Target: fructose-1-phosphate phosphatase YqaB from Escherichia coli.

Target sequence: MYERYAGLIFDMDGTILDTEPTHRKAWREVLGHYGLQYDIQAMIALNGSPTWRIAQAIIELNQADLDPHALAREKTEAVRSMLLDSVEPLPLVDVVKSWHGRRPMAVGTGSESAIAEALLAHLGLRHYFDAVVAADHVKHHKPAPDTFLLCAQRMGVQPTQCVVFEDADFGIQAARAAGMDAVDVRLL

Starting minibinder sequence: GPSISERMLMITLRIIIEEMEEDIRDARNGDADFDIDDDTLEAYEHQAQILRRELDRLRRENQ

Backbone model:
Amino acid sequence: MYERYAGLIFDMDGTILDTEPTHRKAWREVLGHYGLQYDIQAMIALNGSPTWRIAQAIIELNQADLDPHALAREKTEAVRSMLLDSVEPLPLVDVVKSWHGRRPMAVGTGSESAIAEALLAHLGLRHYFDAVVAADHVKHHKPAPDTFLLCAQRMGVQPTQCVVFEDADFGIQAARAAGMDAVDVRLL
Amino acid sequence: GPSISERMLMITLRIIIEEMEEDIRDARNGDADFDIDDDTLEAYEHQAQILRRELDRLRRENQ
């Protein structure tokens, strides 16, 4: 099905790993500790963004005297312990497995590298990927193309020969900005 | 006045628009880690303008 591409790039959260319920739970717990209000649909609009950007929106909504990076670190620590106990691979992992050894592959995620590496290792999936590019590896985040361009670079593949699998609007936009084809996995 | 959902949406749009505008400035100033061709950068800028028009509309409707 994807034979014409020289490289395959996968978003992590909601694309190959079912992490959204656990991220939502972690946010609910951390924000509940501070008594902060939030809106799930507005947070979904930020999917693909680094955690501190989501924290910034919540802090501003509540006019809270909090540091977005500190709040993001609290959420990241909370979700790390939860994810290792509960995360499940999504069906798209079968595509990853079917292409292993046939094409270079990479993960391009808005999550932090510590979380991404830990989850992929825990699930025995890390070895499928030639590169894992995370939020802390790039200066500019989705919908900017940087994450996926770095994936292509690390795979040694031209961007125009890559396909990106994504579940979020900003990730699809990032793939287009990188000159890559995108598969919206919400449509599969 | 605007609901929690509407307020957070307007905040979210502003944040992402400002980040996109910074990305565009960095690319034009040679501060990006990669070269983006002019057509791609113009399309990205157009996208940021569309989002800004939507944010402005939401702000007017919620005054």

All structures and binding outcomes here are computed predictions, untested by experiment.

## Variant 1: position 23

Introduced into the starting binder, D23->T is a predicted improvement for binding. On the binder's first helix, aspartate rests against target H140, whereas threonine hydrogen-bonds to it and touches target A144. Binder E19 also gains a hydrogen bond to that histidine. Threonine's pairing of hydroxyl and methyl probably suits this partly polar site, and it is kept.

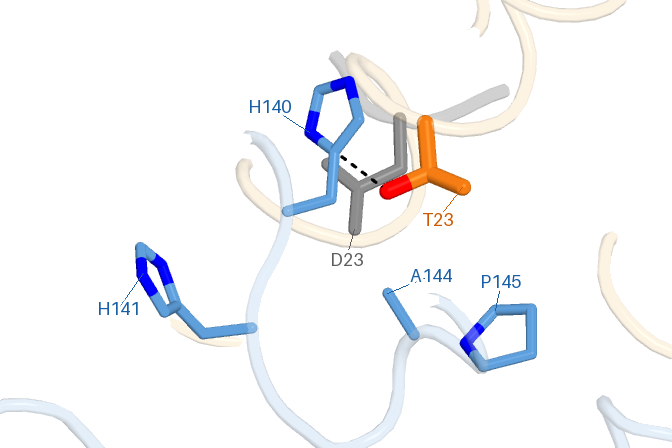
D23->T beside target H140, H141, A144 and P145, with the old side chain gray, the new one orange and target residues blue. The close-ups each come from a single predicted structure, whose polar contacts are dashed; the discussion ignores those that don't recur across predictions.

## Variant 2: positions 8 and 19

The M8->F + E19->S variant's computed affinity is on par with the best design so far. Phenylalanine retains methionine's contacts with target Y38, D39, A42, M43 and L61, adding A57 and I58. Serine gives up glutamate's salt bridge to target R53 and hydrogen bonds to H140 and the H141 backbone. The effects could cancel, or both could be small. Neither change is kept.

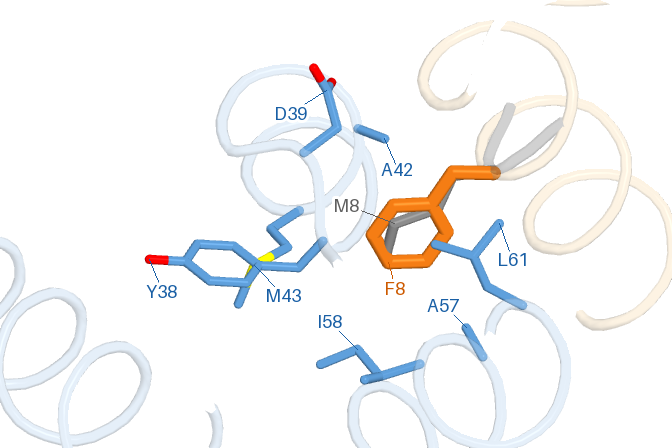
M8->F among target Y38, M43, A57, I58 and L61.

## Variant 3: position 8

If M8->F is introduced alone, binding is predicted to weaken slightly. The ring again reaches target A57 and I58, so the contacts do not explain the decline. It now seems unlikely that phenylalanine masked a large cost of E19->S in variant 2. The binder retains M8.

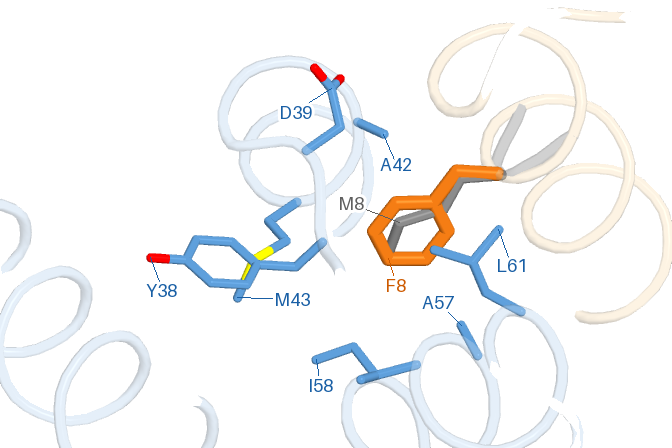
M8->F facing target Y38, A42, A57, I58 and L61.

## Variant 4: positions 8 and 40

Relative to the best design so far, M8->F + T40->N strengthens the modelled association. The ring sits as before, while asparagine, on the binder's second helix, touches target A177 just as threonine does. Comparison with variant 3 credits T40->N, at least alongside F8, although no new contact accounts for its benefit. Both changes carry forward.

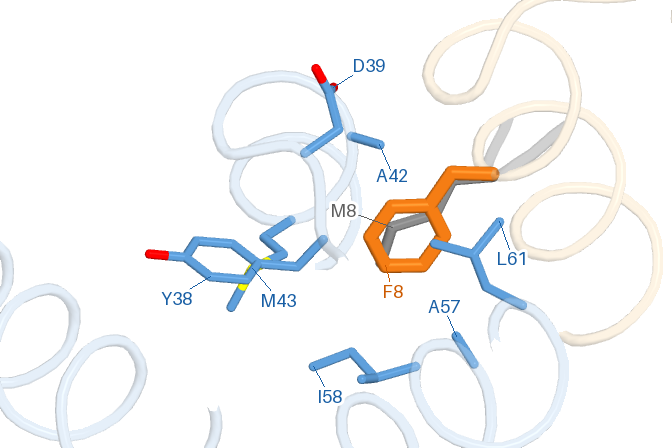
M8->F with target D39, M43, A57, I58 and L61.

## Variant 5: positions 23 and 34

The pair T23->Y + F34->D underperforms the best design so far in predicted binding. Tyrosine spreads over target H140, A144 and P145, but binder positions 19 and 23 both lose their hydrogen bonds to the histidine. In the binder's loop, F34 lies against target D146, L149 and L150; aspartate loses L150 and brings a negative charge close to D146. Either change could be responsible, and both are dropped.

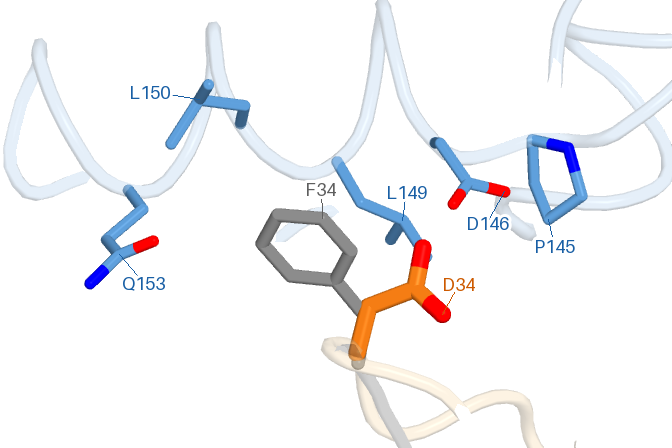
F34->D near target D146, L149 and L150.

## Variant 6: positions 5, 22, 32 and 44

Given S5->A + E22->D + A32->S + Y44->F, predicted binding rises slightly. Alanine trades a hydrogen bond to target D39 for simple packing, the shorter D22 only grazes target H140, and position 32 has no lasting contact either way. Phenylalanine preserves the ring's contacts with target P143, A144 and A177, without tyrosine's hydrogen bond to the A144 backbone.

Binder D33 also no longer sits close to target D146, which may ease repulsion. No single change can be credited, and all four are kept.

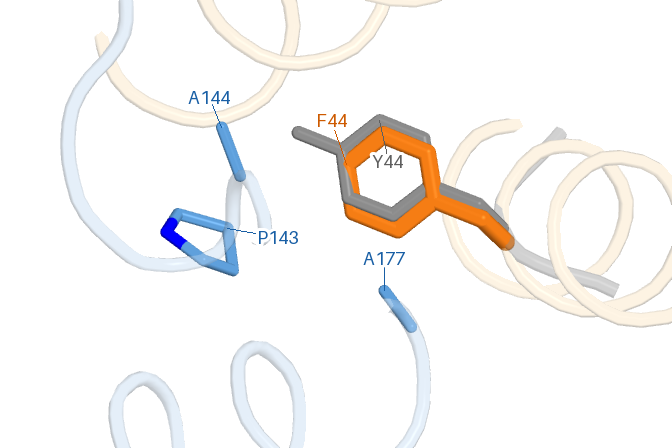
Y44->F against target P143, A144 and A177.

## Variant 7: positions 8, 16, 22 and 40

Introduced together, F8->M + I16->L + D22->E + N40->T are a large setback for predicted binding. Binder I16 spans target L46, P143 and F170, while the differently branched leucine misses P143. Methionine loses target A57, and threonine settles on target A177 where asparagine lightly brushes R176 through G179. A new salt bridge from binder E22 to target R53 does not rescue the set. Positions 16 and 40 are plausible causes, and nothing is kept.

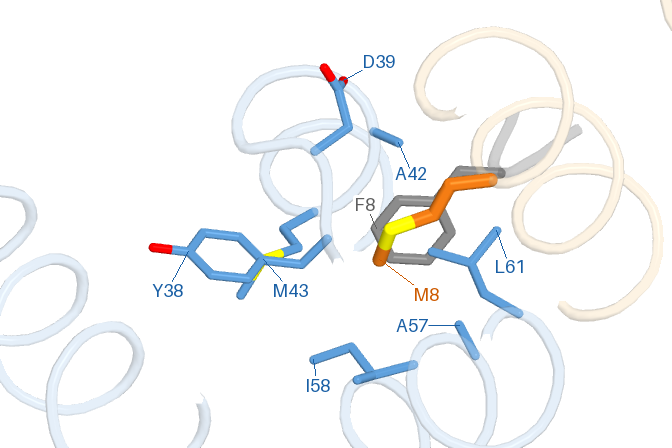
F8->M among target Y38, M43, A57, I58 and L61.

## Variant 8: positions 5, 8, 12 and 44

In silico, the affinity of A5->S + F8->M + T12->S + F44->Y is level with the best design so far. Hydrogen bonds to target D39 and the A144 backbone return, methionine loses target A57 and I58, and S12 touches target L46 as threonine does. These positions appear to tolerate conservative swaps, though opposing effects may be hidden. The set is not adopted.

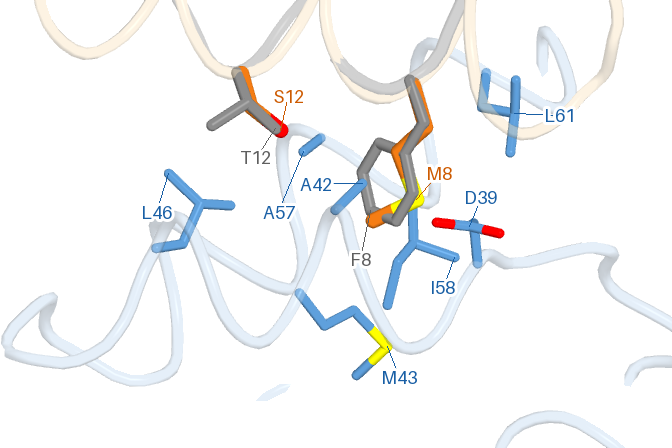
F8->M + T12->S near target L46, A57, I58 and L61.

## Variant 9: positions 14 and 19

If R14->N + E19->D is introduced, binding is expected to stay about the same. Asparagine abandons arginine's salt bridge to target E60, suggesting that this pairing is dispensable. Aspartate, though shorter than glutamate, still pairs with target R53 and hydrogen-bonds to H140 and the H141 backbone. Neither change is kept.

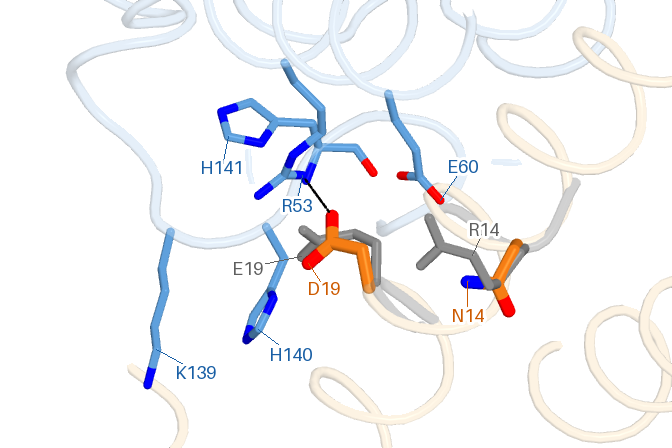
R14->N + E19->D with target R53, E60, H140 and H141.

## Variant 10: positions 14, 22, 34 and 40

Relative to the best design so far, R14->Y + D22->Y + F34->M + N40->W greatly weakens the predicted association. Binder Y14 loses the salt bridge to target E60, a loss tolerated in variant 9. Binder Y22 lies against target K139 and H140, and methionine retains phenylalanine's partners. Tryptophan meets target P145 and A177, hydrogen-bonding to the latter's backbone.

Meanwhile binder I16 loses target P143, echoing variant 7, so the added bulk may disturb how the binder sits. All four changes are discarded.

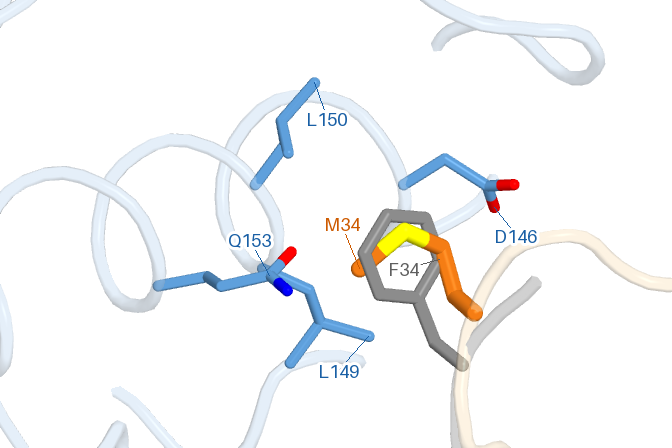
F34->M beside target D146, L149, L150 and Q153.

## Variant 11: positions 8, 12, 40 and 44

The set F8->M + T12->S + N40->T + F44->Y falls short of the best design so far in modelled binding. Methionine loses target A57, serine holds L46, threonine rests on A177, and tyrosine regains the A144 backbone hydrogen bond. This differs from the neutral variant 8 only in having A5 and T40, which, together with variant 4, points to the loss of N40. The set is dropped.

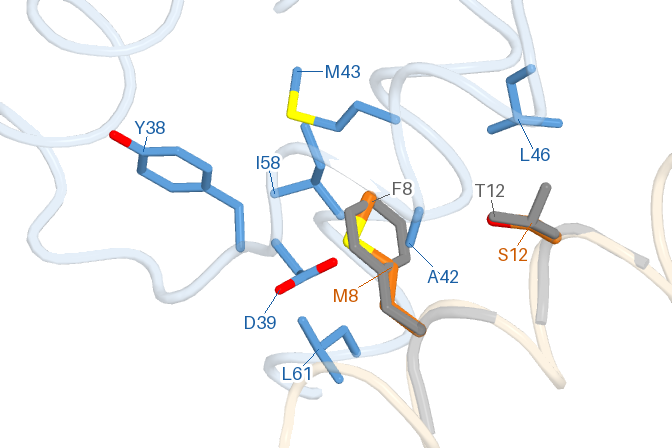
F8->M + T12->S near target Y38, M43, L46 and L61.

## Variant 12: positions 7, 8, 16 and 47

Given R7->L + F8->W + I16->Y + Q47->N, predicted binding drops. Leucine still touches target L61, but its side chain cannot supply arginine's hydrogen bond to that backbone. Tryptophan loses target M43, and asparagine loses a faint contact with target Q173. Tyrosine keeps isoleucine's partners and adds hydrogen bonds to target S49 and the A45 backbone.

Binder I4 and A5 lose their packing, so the larger rings may displace the start of the helix. None of these changes is kept.

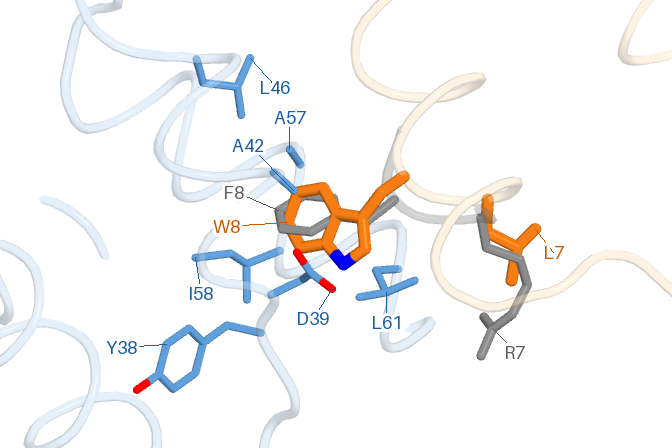
R7->L + F8->W beside target Y38, D39, I58 and L61.

## Variant 13: positions 8 and 22

Introduced into this binder, F8->M + D22->M is neutral for predicted binding. Position 8 gives up target A57 and I58, while position 22 only skims target H140 with either side chain. The ring's extra reach again seems to matter little. The best design so far stands.

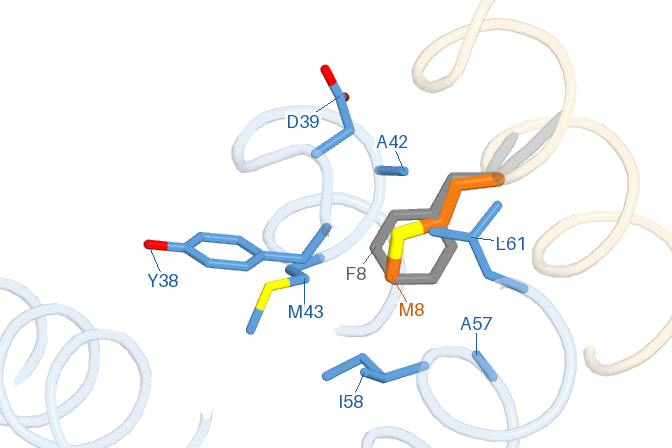
F8->M facing target Y38, A42, A57, I58 and L61.

## Variant 14: position 4

The I4->V variant's computed affinity roughly matches the best design so far. Valine reaches target Q37 and L61 just as isoleucine does, so the extra carbon appears unnecessary. The binder retains I4.

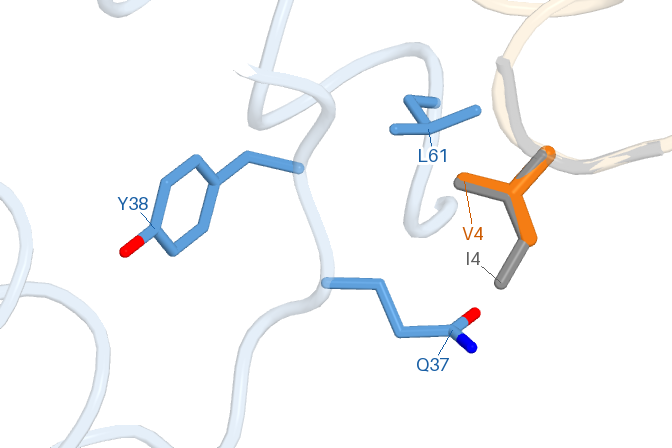
I4->V next to target Q37, Y38 and L61.

## Variant 15: positions 15, 16, 22 and 52

If I15->L + I16->N + D22->E + R52->Q is introduced, binding is predicted to weaken. Leucine preserves contact with target R53, Q56 and A57, position 22 remains marginal, and position 52 has no stable partner. Asparagine keeps target F170 but loses L46 and P143. Placing a polar amide in this nonpolar patch is the likeliest cause, though it is not tested alone. The set is not kept.

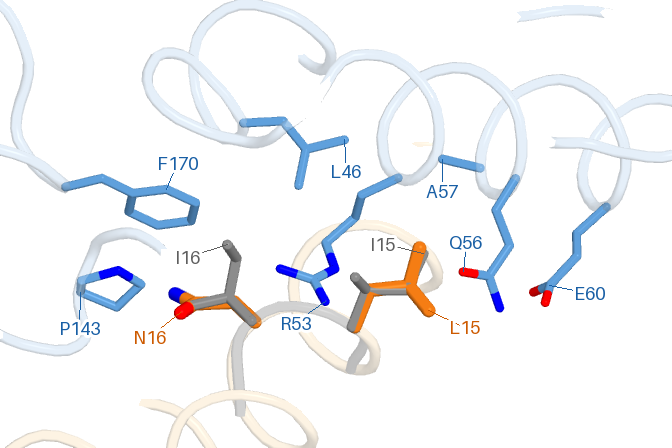
I15->L + I16->N with target L46, R53, Q56, A57, P143 and F170.

## The resulting design

The best design overall is variant 6, predicted to bind far better than the start and with a confidently modelled interface. It carries S5->A + M8->F + E22->D + D23->T + A32->S + T40->N + Y44->F.

Final sequence: GPSIAERFLMITLRIIIEEMEDTIRDARNGDSDFDIDDDNLEAFEHQAQILRRELDRLRRENQ

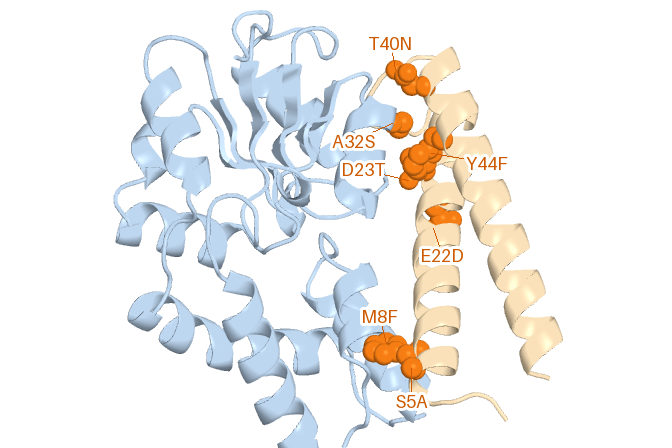
The final complex, with the target pale blue, the binder pale orange and side chains that differ from the start as orange spheres.

The predictions favor a first helix with a largely nonpolar face: binder positions 8, 11, 12 and 15 cover the target around M43, L46, A57 and L61, and I16 links target L46 to P143 and F170. Methionine or phenylalanine serves at position 8. Beyond that helix, binder F34 covers target L149 and L150, and either phenylalanine or tyrosine at 44 covers target P143 and A144.

The clearest predicted gains come from small, neutral polar side chains, threonine at 23 and asparagine at 40. The salt bridges from binder positions 14 and 19 seem less important.

Every variant replacing binder I16, F34 or N40 fares worse, though always with other changes present. The predictions therefore favor keeping those three, and avoiding an acid beside target D146 or several bulkier side chains at once, even when they add contacts.